# Tuning a nanobody against a Listeria DUF4440 protein

The target is a DUF4440 domain-containing protein from Listeria.

Target sequence: MTSRNNYFYQLEKTHLNAENRTTMDEILNLLDDDFMEFGKSGKKTYKSDYLNITLPADQYEIFDFKSHSLDANSHLTTYTLVNHTTNETTLRSSVWKNRKGSWKLYFHQGTLIKS

Starting nanobody, numbered sequentially: EVKLVESGGGLVQPGGSLRLSCAASGRITSSNAMGWYRQTPGKQRDLVAGINSGGSTDYGDSVKGRFTISRDNTKNTVYLQMNSLKPEDTAVYYCAASDPDNSGIWRIKYWGQGTQVTVSS

Structure prediction before any mutation:
């Protein structure tokens, strides 16, 4: 519903550190233990790689956000992400899983948009 | 091949100053965020300071006001000015650099081999 769609929008902003306020603990708590990501360059990233996060974030903006309930415990988001620091634009998708009442980022993928 | 080479470590008295440098070579570009972590034996690496390509900085709570990070993008070099040093600052200091090709979350991809800083009388 509308509040649930906004809930996942805010989760994506938290995951991206879009407001430059997300702590390392918050990101690690948001990631599912089995989290995996395909980066825009085709590289794989796992939760253990996130243990080294704390460098200052880029300035991001989300466009065309869409949220889809797949079932009671699985949720898909899709959006366009503009990186204002690097001037790159990507398409993004995330799969979220509900783990005992907490929504965790299970999978993320970025695809670079070429001009 | 990517290399991060730290320099400027050493022995200094409490209250003293040191300036660390980290020269990056290889495929590191001005789009990489860079920074410094430190580690004492038996503990995790802790954030000291970071700086992104746009110049935004972040500092560990224990070093705010005493340490300043800066970068020279024309030389792919990041600096850490450490003032008012305390014995608690004794550690191996590692240069770190992000992977700019991944998702929008900052991640450390590359580490230097470290430089020792010892604050003791």
């Amino acid at each position: 519903m509308t509040s649930r769609n906004n809930y996942f929008y805010q989760l994506e902003k938290t995951h991206l550190n879009a407001e430059n306020r997300t702590t390392m603990d918050e990101i690690l708590n948001l990631l599912d233990d089995d989290f995996m990501e395909f980066g825009k360059s085709g590289k794989k990233t796992y939760k253990s790689d996130y243990l080294n996060i704390t460098l200052p974030a880029d300035q991001y903006e989300i466009f065309d956000f869409k949220s889809h309930s797949l079932d009671a415990n699985s949720h898909l988001t899709t959006y366009t992400l503009v990186n204002h620091t690097t001037n790159e634009t990507t398409l993004r998708s995330s799969v979220w899983k509900n783990r005992k009442g907490s929504w965790k980022l299970y999978f993320h993928q970025g695809t670079l948009i070429k001009s | 091949e990517v290399k991060l080479v730290e320099s400027g470590g050493g022995l200094v008295q409490p209250g003293g100053s040191l300036r660390l440098s980290c020269a990056a070579s290889g495929r590191i570009t001005s789009s990489n965020a860079m920074g410094w972590y430190r580690q004492t034996p038996g503990k995790q690496r802790d954030l000291v300071a970071g700086i992104n390509s746009g110049g935004s900085t972040d500092y560990g709570d224990s070093v705010k006001g005493r340490f300043t990070i800066s970068r020279d993008n024309t030389k792919n070099t990041v600096y850490l000015q450490m003032n008012s040093l305390k014995p608690e600052d004794t550690a191996v200091y590692y240069c770190a650099a992000s992977d700019p090709d991944n998702s929008g979350i900052w991640r450390i991809k590359y580490w230097g081999q470290g430089t020792q800083v010892t604050v003791s009388s």

All structures and outcomes here are computed predictions, not laboratory measurements.

## Trial 1

Q: What does S103->D/K109->D, in CDR3, do for the starting nanobody?

A: Predicted affinity is higher, making this the current lead. The start has no reliable binding pose; now D103 forms salt bridges with target K40 and R92, despite acidic target E37 nearby, and D109 pairs with target K43. Negative charge seems to suit this basic patch, though neither change is tested alone.

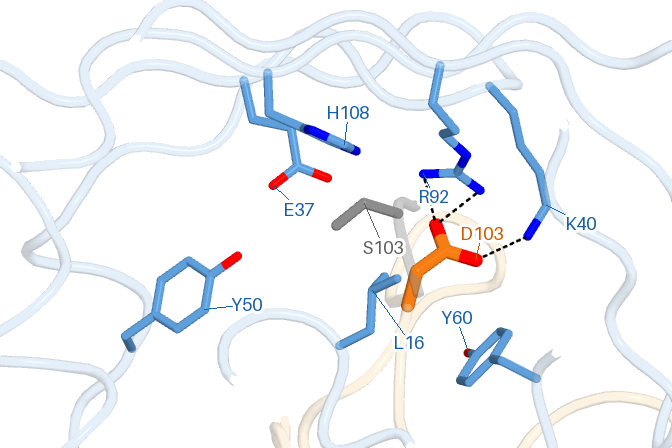
S103->D near target E37, K40 and R92, with the old side chain gray, the new one orange and the target blue. These views use one predicted model apiece and draw its polar contacts as dashes; a bond that most other predictions lack is treated as absent in the text.

## Trial 2

Q: How does I51->L/N52->Y fare in CDR2?

A: Predicted binding is much weaker. In the current lead, I51 only grazes target P56, while N52 hydrogen-bonds to the backbone of target A57. The variant cannot be placed reliably, perhaps because tyrosine is too bulky to keep that bond.

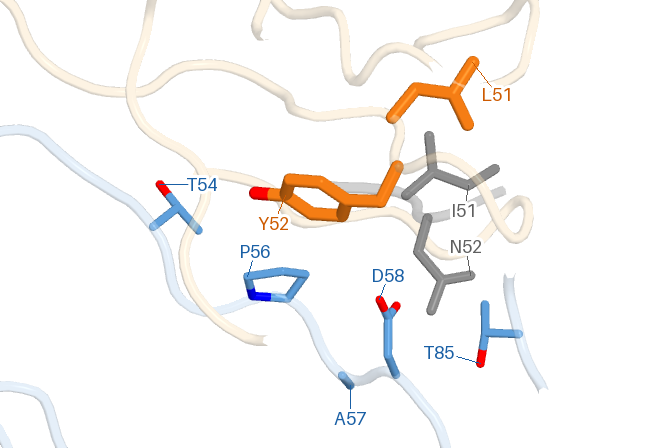
I51->L/N52->Y beside target P56 and A57.

## Trial 3

Q: What about S53->G/D58->M in the same loop?

A: Predicted binding is stronger, and both changes stay. D58 hardly reaches target P56, whereas M58 rests against target L55 and P56. This hydrophobic contact plausibly outweighs losing S53's hydrogen bond to the target T85 backbone and D103's salt bridge to target K40.

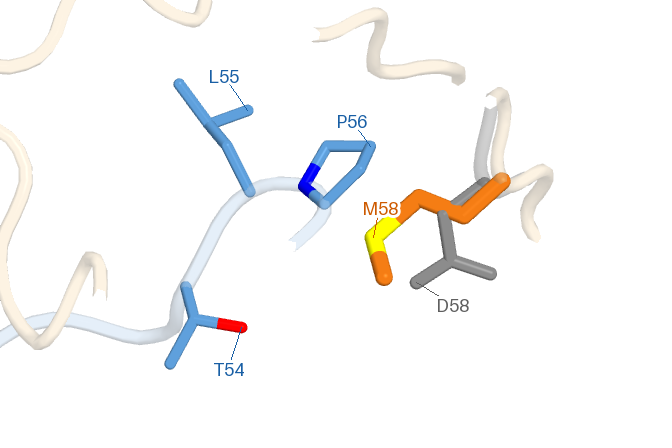
D58->M with target T54, L55 and P56.

## Trial 4

Q: What follows from N52->S/D103->N, spanning CDR2 and CDR3?

A: Predicted affinity is far lower, and no dependable pose emerges. Serine may be too short for N52's bond to target A57, and neutral asparagine cannot keep D103's salt bridge with target R92. Either loss could be responsible.

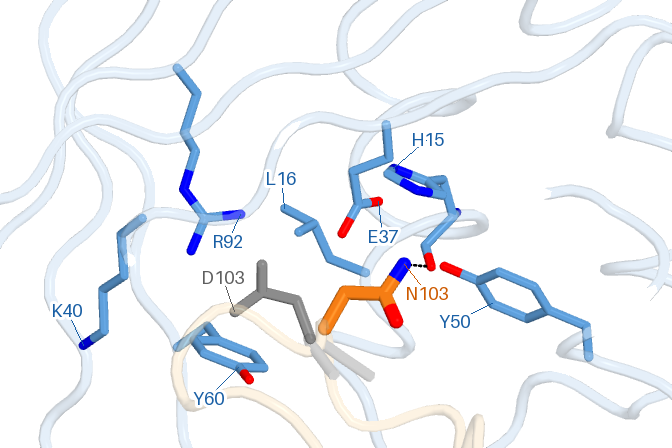
D103->N near target E37, Y60 and R92.

## Trial 5

Q: How does M58->N/I108->V, in CDR2 and CDR3, compare with the current lead?

A: Its predicted affinity is lower. N58 hydrogen-bonds to the target T54 backbone but gives up methionine's contact with target L55. Shortening I108 also removes packing against that leucine, suggesting that covering it matters more than the added bond.

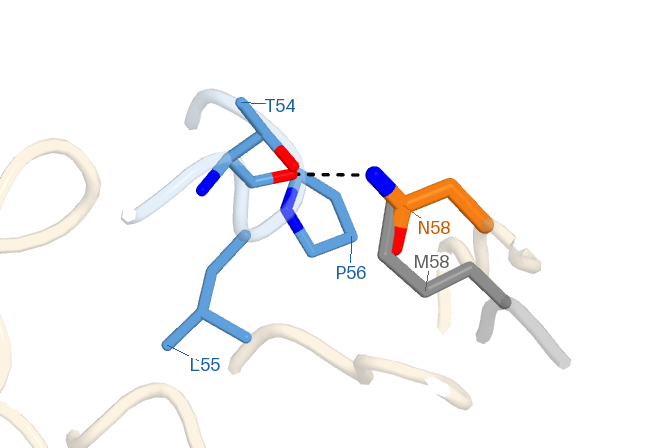
M58->N beside target T54, L55 and P56.

## Trial 6

Q: What happens with S31->Q/N52->R, which lengthens side chains in CDR1 and CDR2?

A: Binding is predicted to be much weaker, with no convincing pose. S31 ordinarily sits against target T86, and N52 against target P56. These sites may lack room for longer residues.

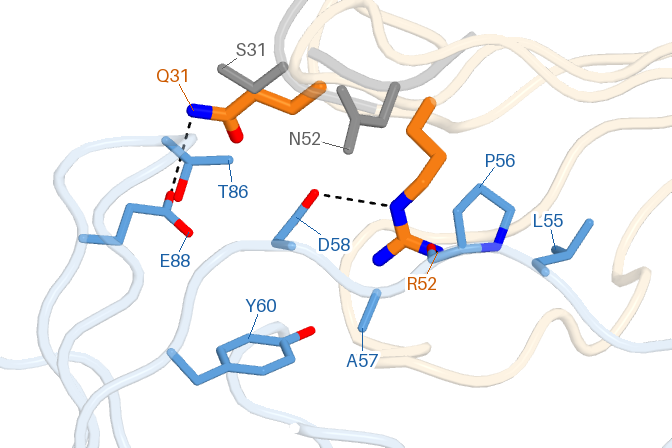
S31->Q/N52->R near target P56, A57 and T86.

## Trial 7

Q: What is the effect of I51->M/W106->V/R107->Y, across CDR2 and CDR3?

A: Predicted affinity is much lower. W106 spreads over a target patch including H15, T22, M24, I27 and Y50, while valine reaches only target L55. Y107 keeps arginine's packing but loses its hydrogen bond to target Y50, and position 51 remains marginal. Leaving the broad patch uncovered is a likely cost.

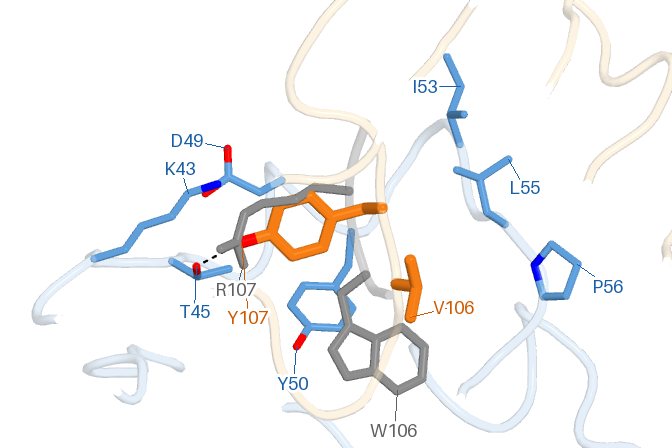
W106->V/R107->Y near target T45, Y50 and L55, with the old binder laid onto the new pose.

## Trial 8

Q: Where does G50->R/D99->N/G104->Y, in those same loops, take the design?

A: To far weaker predicted binding, without a trustworthy pose. D99 loses the charge that pairs with target K43. Large side chains may also crowd both glycine sites: G50 lies near target L55 and P56, and G104's backbone bonds to target Y60.

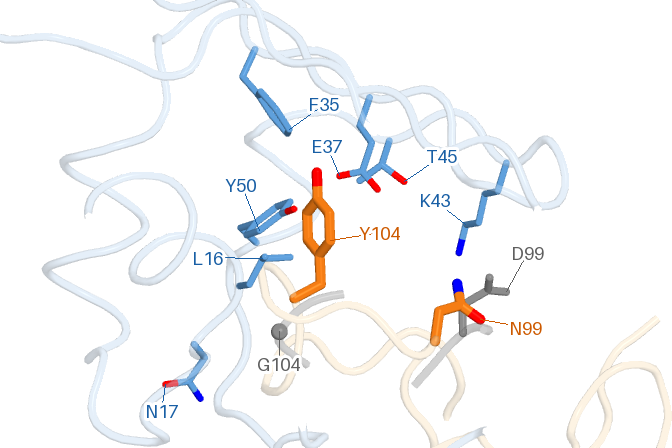
D99->N/G104->Y laid onto the earlier pose, near target L16, N17 and K43.

## Trial 9

Q: Does S31->G/D99->E, in CDR1 and CDR3, make a difference?

A: Yes, predicted affinity is lower. Glycine loosens serine's contact with target T86. Glutamate keeps the negative charge yet only brushes target K43, losing D99's salt bridge, so length appears to matter alongside charge.

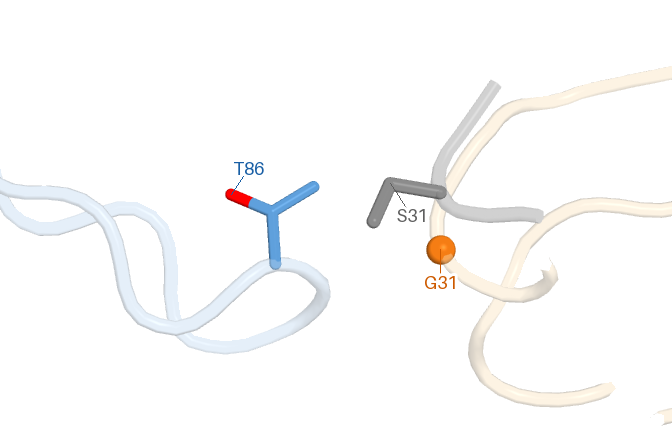
S31->G beside target T86.

## Trial 10

Q: How does the design respond to S98->A/W106->M/I108->V in CDR3?

A: Predicted binding is much stronger, and this becomes the current lead. M106 leaves tryptophan's patch to lie along target L55 through D58, while binder I105 picks up target I27. M106 and V108 form backbone-to-backbone hydrogen bonds with target L55 and I53, respectively; position 98 stays peripheral. Since V108 makes little contact in trial 5, the gain probably reflects the loop settling differently with this combination.

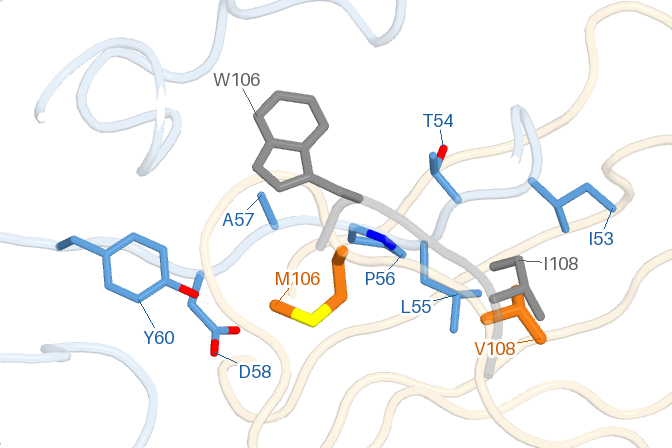
W106->M/I108->V along target I53 through D58.

## Trial 11

Q: What comes of P100->Q/R107->K/V108->M, also in CDR3?

A: Much lower predicted affinity, and an uncertain pose. In the current lead, P100's backbone bonds to target K40, R107 bonds to target Y50, and V108 nestles against target I53 and L55. Replacing rigid proline and compact valine may unsettle this arrangement.

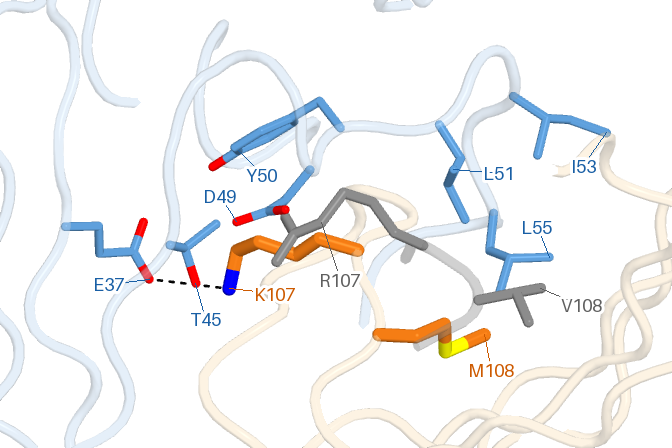
R107->K/V108->M near target Y50, I53 and L55.

## Trial 12

Q: What does A97->V/D109->E do at the base of CDR3?

A: It makes predicted binding far weaker. Position 97 still only skims target L55, while E109 and D99 gain salt bridges to target K43. However, D101 loses contacts with target K40 and G42, and R27 its bond to target S41. The new charge pairs may come at the expense of a better fit.

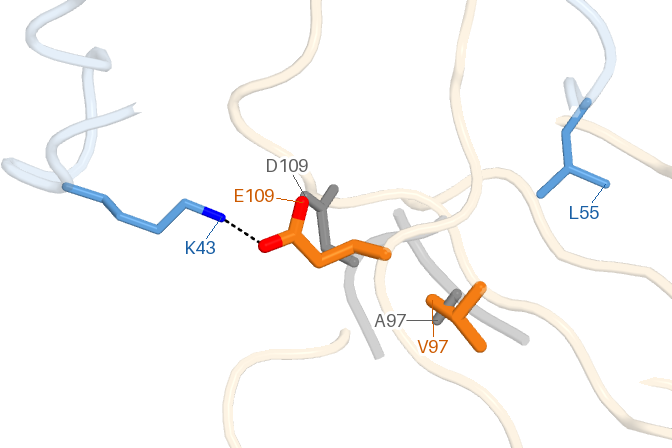
A97->V/D109->E with target K43 and L55.

## Trial 13

Q: How about M58->S/V108->E, in CDR2 and CDR3?

A: Affinity is predicted to be much lower, and the binder finds no settled position. Both original side chains touch target L55. Serine probably covers too little of it, while glutamate would bring charge onto a nonpolar surface.

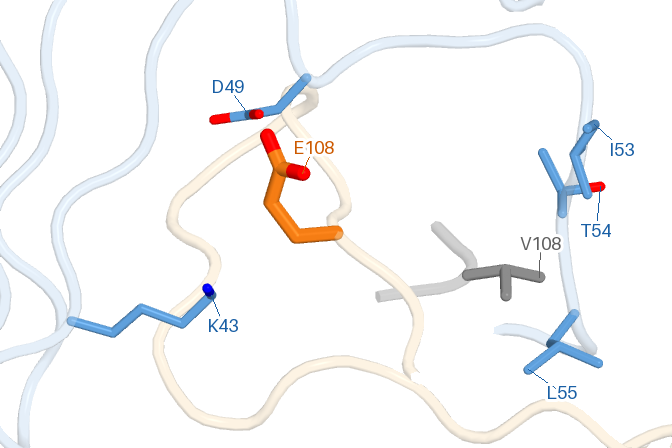
V108->E laid onto the earlier pose, beside target I53 and L55.

## Trial 14

Q: What happens when CDR3 receives D103->P/M106->W?

A: Predicted binding is much weaker. Proline touches target Y60 and R92 but cannot form aspartate's salt bridge. Tryptophan returns to target T22, M24 and I27, abandoning the backbone bond with target L55. Both losses may contribute.

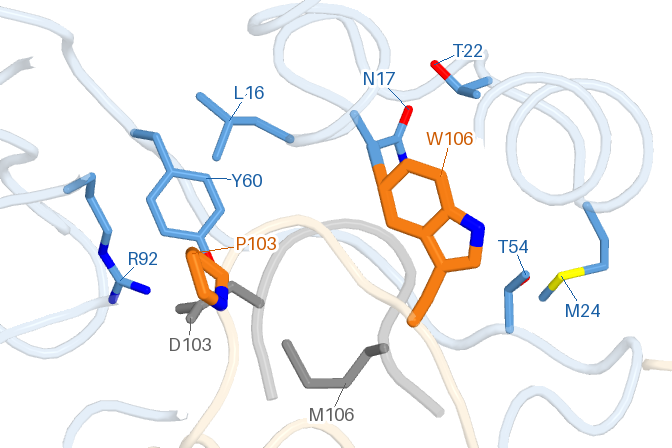
D103->P/M106->W near target T22, M24, Y60 and R92.

## Trial 15

Q: How does N52->M/G104->L, in CDR2 and CDR3, turn out?

A: Predicted affinity is far lower, with no credible pose. Methionine cannot reproduce N52's hydrogen bond to target A57, and leucine may distort the backbone through which G104 engages target Y60.

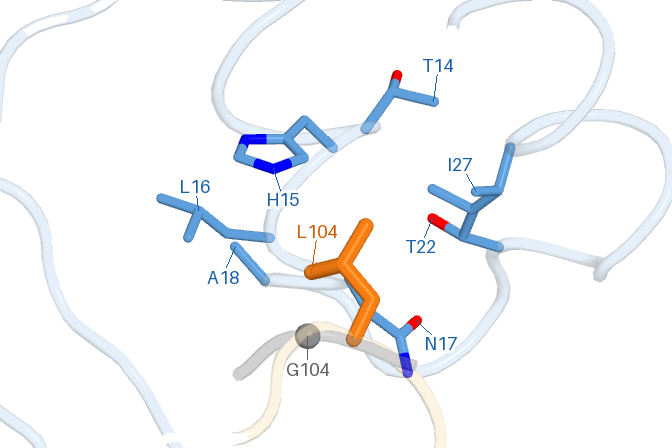
G104->L laid onto the earlier pose, near target H15, L16 and N17.

## Trial 16

Q: What results from I51->L/G104->A/Y110->E in these loops?

A: Much weaker predicted binding. A104 touches target L16 but loses glycine's bond to target Y60, and D101 loses its bonds to the backbone of target G42 and K43. Position 51 remains marginal, while E110 lacks tyrosine's faint contact with target K43. Even a methyl group at 104 may shift the loop, though its effect is not isolated.

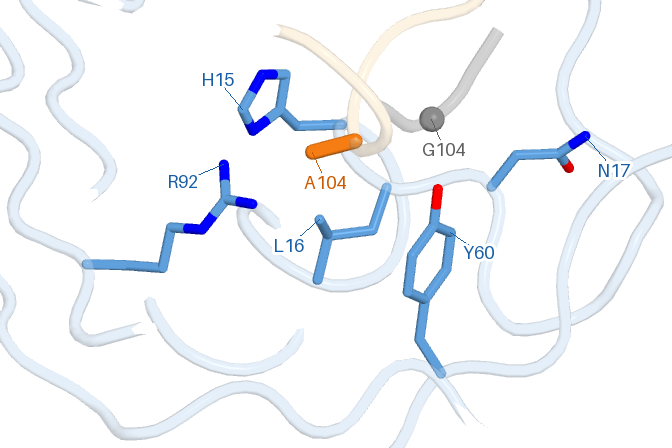
G104->A beside target L16 and Y60.

## What this target wants

The best design comes from trial 10 and carries S53->G/D58->M/S98->A/S103->D/W106->M/I108->V/K109->D.

Final sequence: EVKLVESGGGLVQPGGSLRLSCAASGRITSSNAMGWYRQTPGKQRDLVAGINGGGSTMYGDSVKGRFTISRDNTKNTVYLQMNSLKPEDTAVYYCAAADPDNDGIMRVDYWGQGTQVTVSS

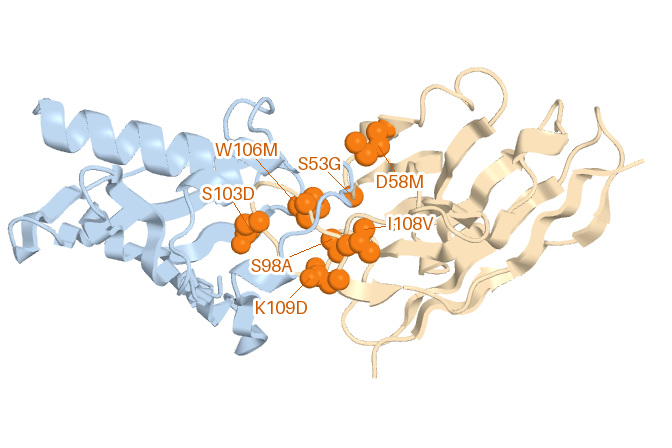
The final complex, with the target pale blue, the binder pale orange and changed side chains as orange spheres.

The predictions favor nonpolar cover for target I53, L55 and P56, supplied by binder M58, flexible M106 and compact V108, with help from A33 and framework Y37 and W111. Binder I105 covers target T22, M24 and I27.

They also favor well-placed polar groups on the binder: D101 against target G39 through K43, D103 opposite target R92, N52 at the target A57 backbone, and R27 and R107 bonding to target S41 and Y50. Binder P100 and G104 contribute through their backbones.

Because changes come in groups, individual preferences remain inferences. Still, the predictions argue against replacing N52 or G104, neutralizing D103, putting polar residues at 58 or 108, or lengthening the aspartates at 99 and 109.